Mutating a nanobody against the flagellar protein FliS

A lone tryptophan, the only one in the target chain, marked the helical site that this nanobody faced on the bacterial flagellar protein FliS. Around it lay leucines, valines, alanines and other aromatic residues, along with polar side chains and several glutamates. Nothing here was measured: the structures were predicted, and every statement about binding was inferred from them.

Target sequence: MANAYGKARQRFVEQEIMNAPVQKLVLMVYDLIITSLQKGDIFKARSAIKELIDGLDFENGGEVAKNLMSLYEYAYRLIGENQIEEASKVFEELREAWVQAFFPNGY

Starting nanobody: QVQLVESGGGLVQVGGSLRLSCVVSGSVSSLSTAGWYRQAPGKRREMVADISFDGSLDYAGSVKGRFTISRDNAKKTSYLQMNNVKPEDTGVYYCRLLLVIDYWGQGTQVTVSS

Here is the predicted structure of the unmutated complex.
């Protein structure tokens, strides 16, 4: 199945504007990862992280995209090392920062 | 809200040393990357040094071996130790914090005098 985040990213790169639907999709994927880790569904969590990585726009996202890539790779590795609580903490902190930055009045 | 405040700028003799500090107020994750940038008159803002969440360091070639970036996550502070300063180090120095968006300080002036 094609990654909807990646295809939406392609169209938004051409417009050079990131809109609220993409920001909401990212938040939903963070929630999916956290929930999957809580349930022990390692495959789903790692697949969702890959979707986040595939959707990153390095050309227009610049240093933010590079920073997120590093954190996603770190969390992916933690899961592979069975450090589930630490991996979940990365996404909990990212989720909180994402909400603060893009949804300051709540989601 | 997140706020970055630089301190420690001022006048320094060629060959001297200066230490810049950047204190972060507000709620911010230790997963952020801290950095220092500078802008000389008539030039673009350029990276000086970065320290990532995992401790990885990156320096501009012009300052390598002379400047050192460090951070203290408990104090929410990053530091730029400037040694053996040169006239070309003169400019406004900005601290930066990067996670899901960029945060920037208002800048502190460093002037290297002969």
């Amino acid at each position: 199945m094609a990654n909807a985040y990646g295809k939406a990213r392609q169209r938004f790169v051409e417009q050079e504007i990131m809109n609220a639907p993409v920001q909401k999709l990212v938040l939903m994927v963070y929630d999916l990862i956290i929930t999957s880790l809580q349930k022990g569904d390692i495959f789903k969590a790692r697949s969702a992280i890959k979707e986040l990585i595939d959707g990153l726009d390095f050309e227009n996202g610049g240093e933010v995209a590079k920073n997120l890539m590093s954190l996603y790779e770190y969390a992916y590795r933690l899961i592979g090392e069975n450090q589930i609580e630490e991996a979940s903490k990365v996404f909990e902190e990212l989720r909180e920062a994402w909400v603060q930055a893009f949804f300051p009045n709540g989601y | 809200q997140v706020q970055l405040v630089e301190s420690g700028g001022g006048l320094v003799q060629v060959g001297g040393s200066l230490r810049l500090s950047c204190v972060v107020s507000g709620s911010v994750s230790s997963l952020s990357t801290a950095g220092w940038y500078r802008q000389a008159p008539g030039k673009r803002r350029e990276m000086v040094a970065d320290i990532s969440f995992d401790g990885s360091l990156d320096y501009a070639g012009s300052v390598k071996g002379r400047f050192t970036i460090s951070r203290d996550n408990a104090k929410k502070t990053s530091y730029l130790q400037m040694n053996n300063v040169k006239p070309e180090d003169t400019g406004v120095y900005y601290c930066r914090l990067l996670l899901v968006i960029d945060y920037w300080g208002q800048g502190t002036q460093v002037t290297v005098s002969s």

Numbering ran sequentially along each chain, without an antibody scheme. In the starting model, the binder's CDR3 laid L98, L99, V100 and I101 across the site, with V100 against the target's tryptophan, W98. Binder L31 in CDR1 and F53 in CDR2 shared target L71, while binder S29 hydrogen-bonded to target E93. Each trial mutated the best binder so far, called the parent, and was compared with it.

Trial 1. S30R+I101R came out about level in the prediction. In CDR1, S30 had only grazed target E93, whereas arginine formed salt bridges with target E86 and E93. In CDR3, R101 hydrogen-bonded to the backbone of target A101 but gave up isoleucine's contact with target F102. Binder S29 also lost its hydrogen bond, so the changes may have cancelled. The parent stayed.

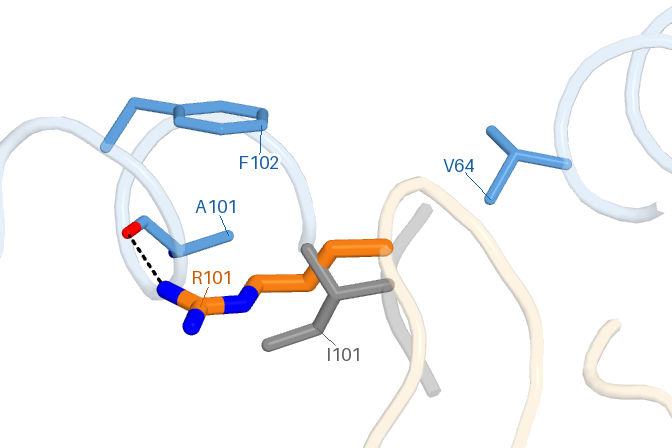
I101R near target V64, A101 and F102, with the old side chain gray, the new one orange and target residues blue. Here and below, any dashes link polar atoms that lie close in one sampled model; the discussion ignores those that don't recur across predictions.

Trial 2. S29H+D102Y brought a large predicted loss, with no reliable placement of the binder. S29 had bonded to target E93, and D102 in CDR3 had merely brushed target V64. Either ring may have been too bulky, but their effects could not be separated.

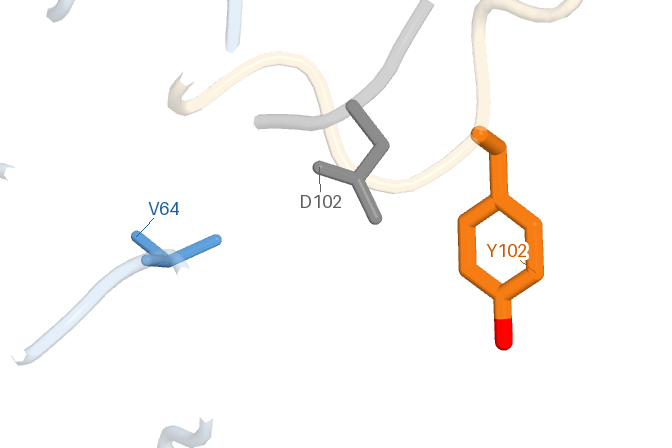
D102Y near target V64, with the variant overlaid on the parent's pose.

Trial 3. S27F+I101K came out ahead in the prediction and became the parent. In CDR1, S27 had scarcely reached target Q100, while phenylalanine lay across target E96, A97 and Q100. A ring can cover both an alanine and the carbon stems of polar side chains. K101 kept contact with target A101 and F102 and added a hydrogen bond to the A101 backbone. Either mutation could have contributed.

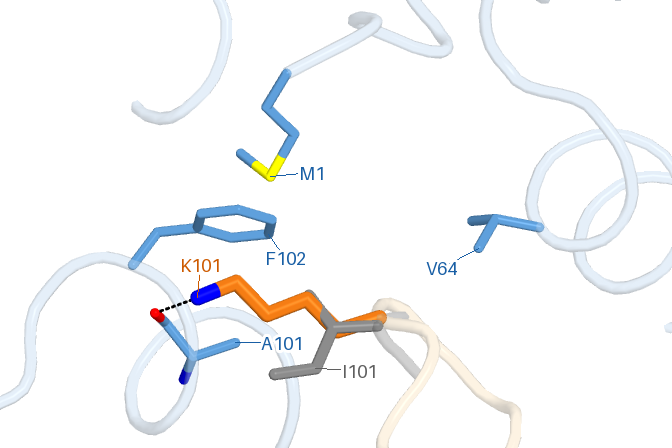
I101K near target M1, V64, A101 and F102.

Trial 4. F27S+L99F fell behind in the prediction. Serine traded the ring's broad contact for a hydrogen bond to target E96. F99 kept leucine's contacts with target L94 and A97 and its backbone bond to target N67, and also reached target L71. However, binder V100 lost target F102, and binder L31 lost target L94. The added reach apparently did not cover the losses.

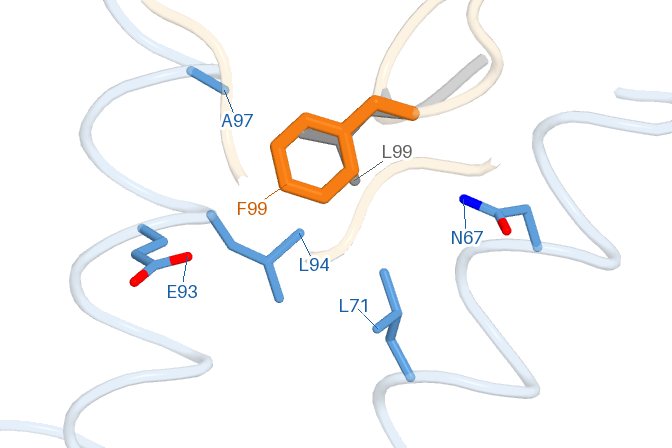
L99F among target N67, L71, E93, L94 and A97.

Trial 5. L99V+V100I finished far behind in the prediction, and no dependable pose emerged. These CDR3 neighbours had covered target L94, A97, W98 and F102. Both stayed hydrophobic, but one shrank while the other grew, suggesting that shape mattered here as well as chemistry.

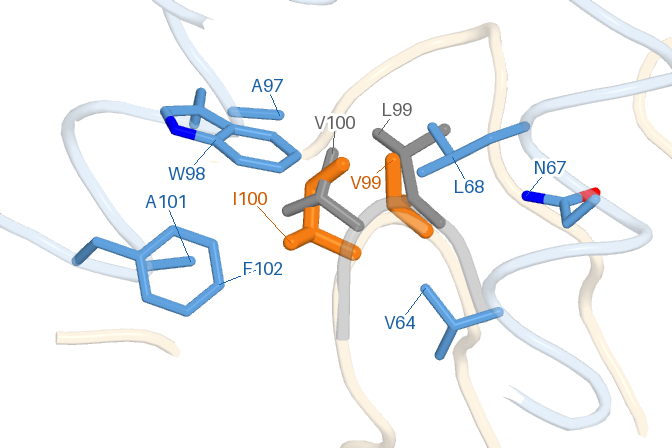
L99V+V100I among target V64, N67, L68, A97, W98, A101 and F102.

Trial 6. L98V+V100L produced a large predicted loss. L98 had rested on target E63, V64 and N67, but the shorter valine hardly reached N67. L100 kept valine's partners and added target L68 and A101. Meanwhile, the hydrogen bonds from binder L99 to target N67 and from binder S29 to target E93 disappeared. The reshaped loop may have seated the whole binder less well.

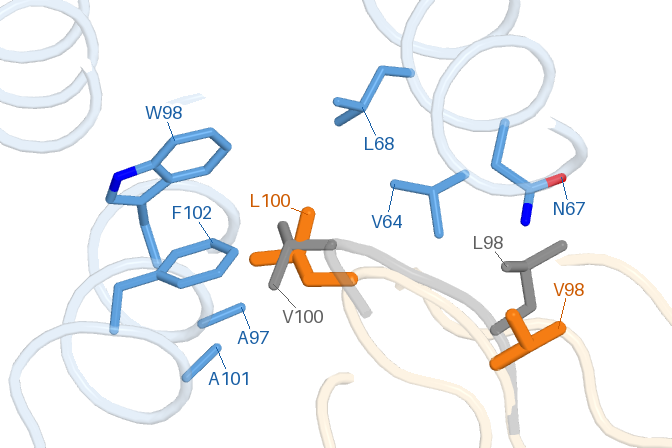
L98V+V100L among target V64, N67, L68, A97, W98, A101 and F102.

Trial 7. F27R+V100M fell far behind in the prediction, leaving the binder's position uncertain. Arginine replaced the ring over target E96, A97 and Q100, and a long, flexible methionine replaced the compact valine beside target W98. Any attraction between arginine and the nearby glutamates was apparently not enough.

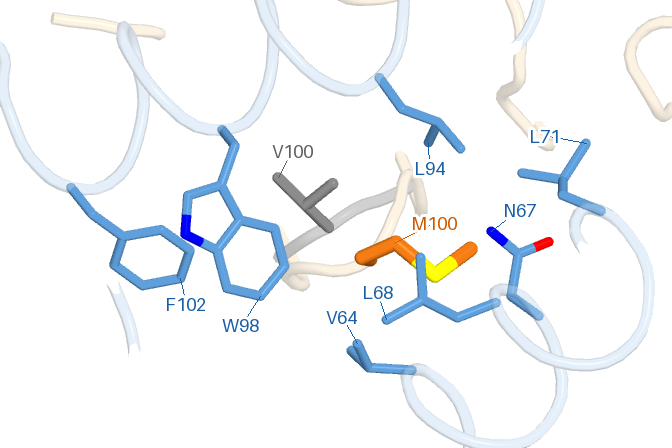
V100M near target V64, N67, L68, L71, L94, W98 and F102, with the variant overlaid on the parent's pose.

Trial 8. L31S+L99P gave a large predicted loss and no trustworthy pose. L31 had covered target L71, V90, E93 and L94, a largely hydrophobic patch that serine was probably too small and polar to fill. Proline restricts a loop and lacks a backbone NH, so it could have disturbed the bond between binder position 99 and target N67.

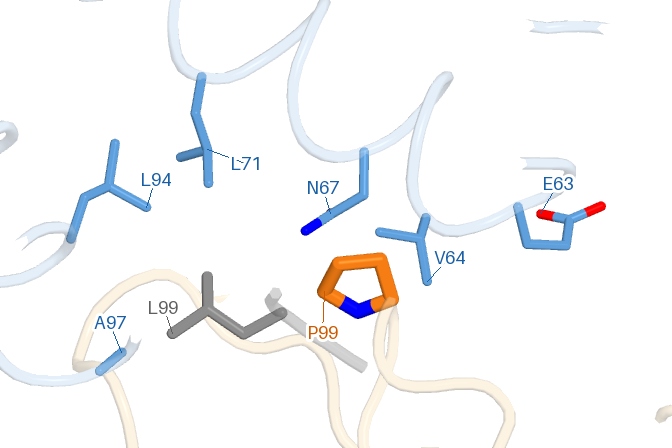
L99P near target E63, V64, N67, L71, L94 and A97, with the variant overlaid on the parent's pose.

Trial 9. L31N+L99F came out far behind in the prediction. Asparagine kept target L71 and hydrogen-bonded to target E93, but let go of target V90 and L94. F99 spread over target L71, E93, L94 and A97 while losing the backbone bond to target N67. A polar amide seemed a poor exchange for hydrophobic cover, though the phenylalanine may have shared the cost.

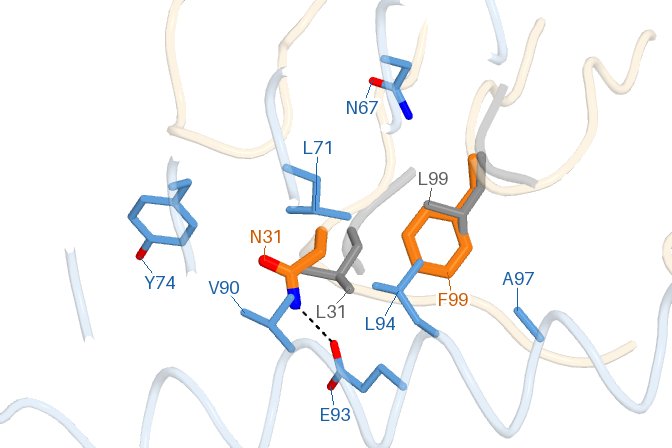
L31N+L99F among target N67, L71, Y74, V90, E93, L94 and A97.

Trial 10. D102N+Y103F registered a predicted loss. Both positions, at the end of CDR3, made only glancing contact before and after, near target V64 and A101. Elsewhere, binder R96 formed a salt bridge with target E63, but binder D50 came close to that same negative charge, and binder K101 lost its hydrogen bond. The mutated residues' own contacts did not explain the result.

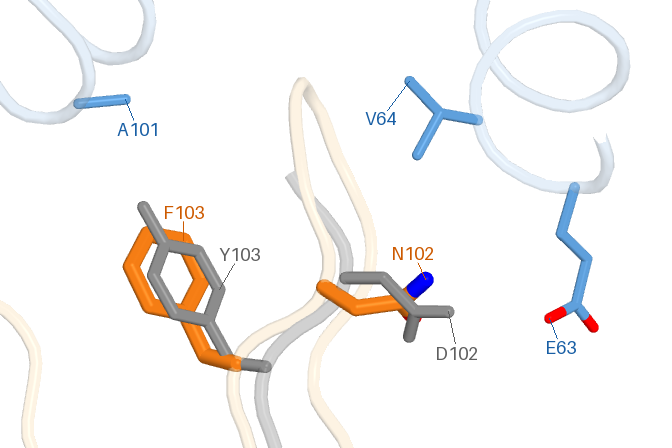
D102N+Y103F near target E63, V64 and A101.

Trial 11. F27S+T33P led to a large predicted loss, with no convincing complex. Serine again removed the ring from target E96, A97 and Q100. T33 had only skimmed target N67 in this parent, so any harm from proline may have come through the shape of CDR1.

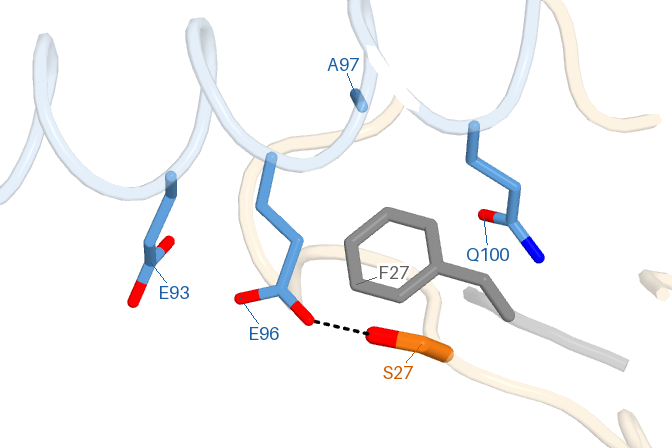
F27S near target E93, E96, A97 and Q100.

Trial 12. L31Y delivered a predicted gain and became the parent. Tyrosine kept leucine's contacts with target L71, V90 and E93, gave up target L94, and extended to target Y74 and K89. Its hydroxyl could reach target E86, where a hydrogen bond formed. As the only mutation, it earned the credit, probably because it paired a hydrophobic ring with a polar tip suited to the patch's acidic edge.

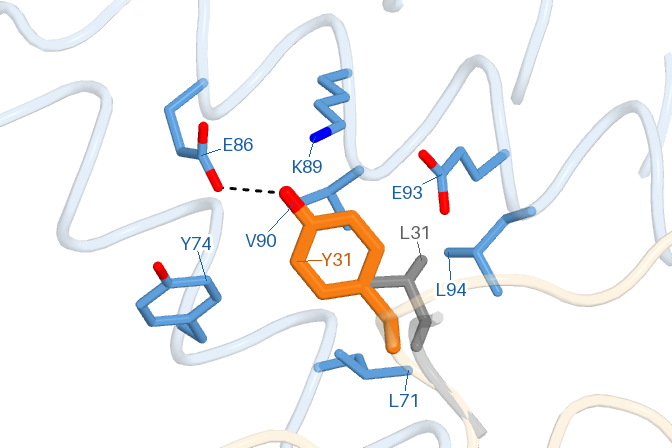
L31Y among target L71, Y74, E86, K89, V90, E93 and L94.

Trial 13. L98N came out behind in the prediction. Asparagine hydrogen-bonded to target N67 but abandoned leucine's packing against target E63, V64 and N67. Binder F27, S29 and F53 also lost contacts. Leucine's nonpolar bulk appeared to be worth more here than the new bond.

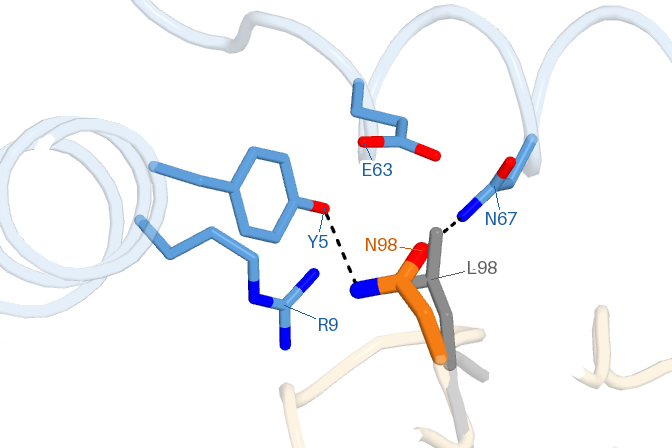
L98N near target Y5, R9, E63 and N67, with the parent overlaid on the variant's pose.

Trial 14. F27Y+L99I resulted in a predicted loss. Y27 still covered target E96 and A97 and bonded to the backbone of target E93, but lost phenylalanine's backbone bond to target Q100. I99 made a backbone bond to target N67 yet no longer packed against target L94 or A97. Branching close to the backbone may have cost it that reach, although neither mutation was tested alone.

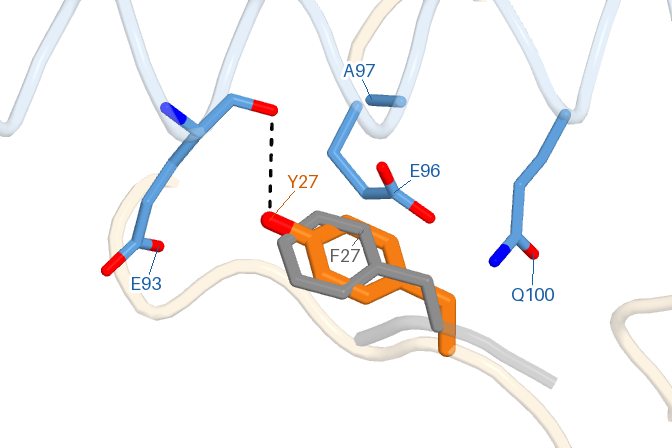
F27Y near target E93, E96, A97 and Q100.

Trial 15. V100W landed far behind in the prediction, without a credible pose. Valine had nestled against target A97, W98 and F102. This single mutation pointed to a size limit, since the space probably could not hold tryptophan's double ring.

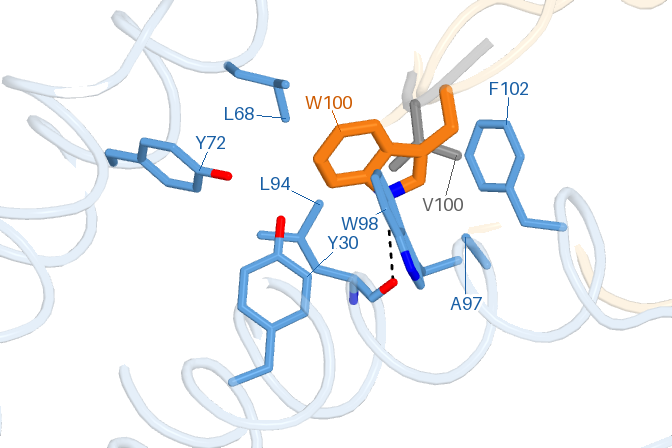
V100W near target Y30, L68, Y72, L94, A97, W98 and F102.

Trial 16. Y31M+V100E caused a large predicted loss, and the binder found no settled position. Methionine lacked both tyrosine's ring and the hydroxyl needed to bond with target E86. Glutamate brought a charge to the nonpolar spot beside target W98 and F102, where burying it would likely be costly.

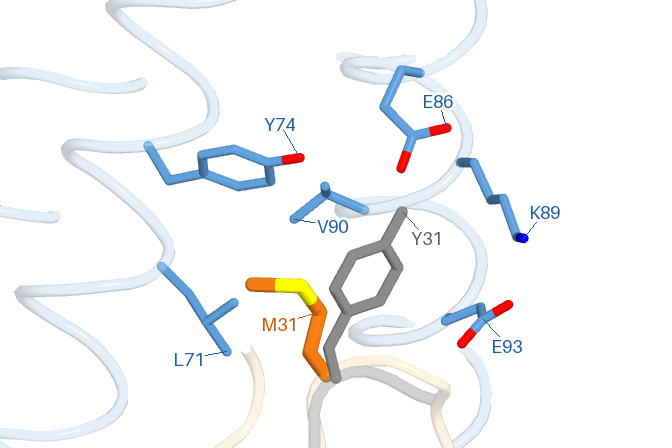
Y31M near target L71, Y74, E86, K89, V90 and E93, with the variant overlaid on the parent's pose.

Trial 17. Y31L+F53H trailed the parent in the prediction. Leucine regained target L94 but surrendered target Y74, K89 and the bond to E86. In CDR2, histidine kept phenylalanine's contacts with target L71 and Y74 but lost target S70. The result agreed with the earlier preference for tyrosine at binder position 31, leaving histidine's share unclear.

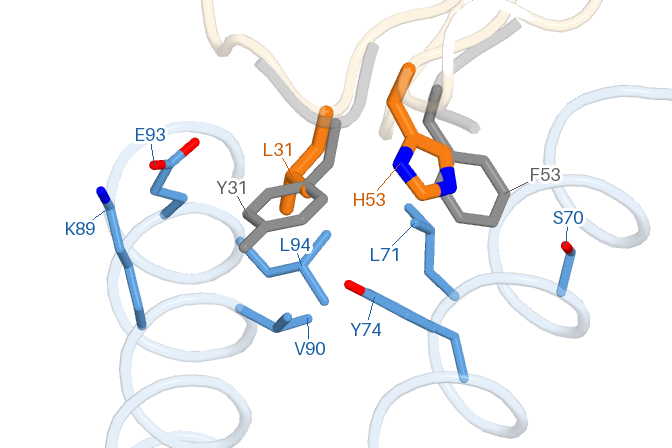
Y31L+F53H among target S70, L71, Y74, K89, V90, E93 and L94.

Trial 18. L57I+K101V moved ahead in the prediction and became the parent. Position 57 in CDR2 made no lasting target contact with either side chain. Valine kept lysine's contact with target F102 but dropped target A101, and binder V100 lost F102. A small hydrophobic residue plausibly suited that aromatic neighbour, but the contacts did not explain the gain.

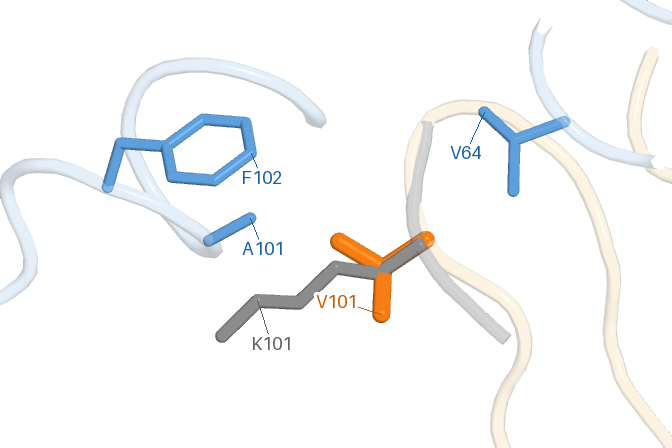
K101V near target V64, A101 and F102.

Trial 19. L99Y+V100I ended behind in the prediction. Where leucine had touched target L94, tyrosine added target L71 and A97 and hydrogen bonds to target N67 and the L94 backbone. I100 kept valine's contacts with target A97 and W98. However, binder V101 lost target F102, and framework V2 lost target Q100. The extra bulk may have displaced other parts of the binder.

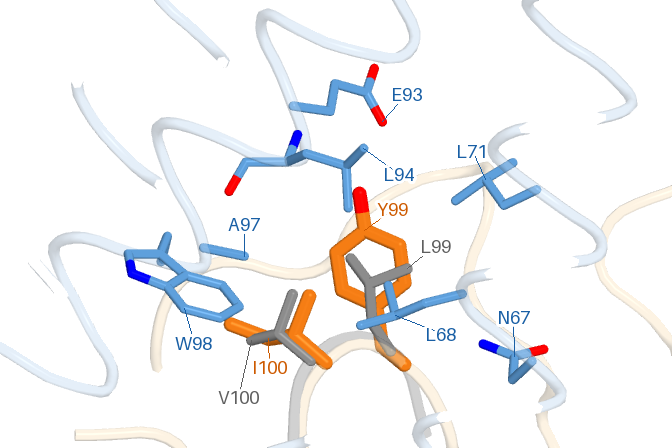
L99Y+V100I among target N67, L68, L71, E93, L94, A97 and W98.

The best design overall came from trial 18 and carried S27F+L31Y+L57I+I101V relative to the start. It came out far ahead of the starting nanobody in the prediction, with a confidently modelled interface.

Final nanobody: QVQLVESGGGLVQVGGSLRLSCVVSGFVSSYSTAGWYRQAPGKRREMVADISFDGSIDYAGSVKGRFTISRDNAKKTSYLQMNNVKPEDTGVYYCRLLLVVDYWGQGTQVTVSS

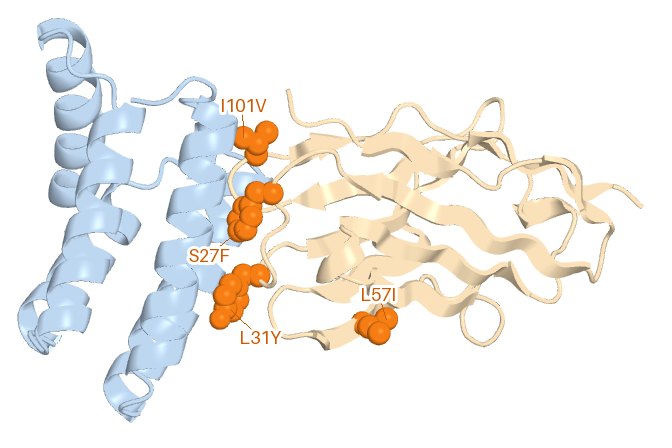
The final complex, with the target pale blue, the binder pale orange and side chains that differ from the start shown as orange spheres.

The predictions favored aromatic cover from the binder's CDR1: tyrosine at 31, lying on target L71 and V90 and bonding to E86, and phenylalanine at 27, over target E93, E96 and A97. The support for F27 was less direct, since it never changed alone. Binder S29 and S30 hydrogen-bonded to target E93, F53 covered target S70, L71 and Y74, and R96 paired with target E63.

In CDR3, the predictions favored modestly sized aliphatic side chains: leucine at 98 against target V64 and N67, leucine at 99 against target L94, and valine at 100 against target A97 and W98. Binder position 101 was more tolerant, ending as valine against target F102. Every variant that changed binder position 98, 99 or 100 fell behind, though most carried a second mutation. The changes to avoid, by these predictions, were extra bulk or charge at binder position 100, proline in the contacting loops, and small polar residues at 27, 31 or 98 that traded hydrophobic packing for a hydrogen bond.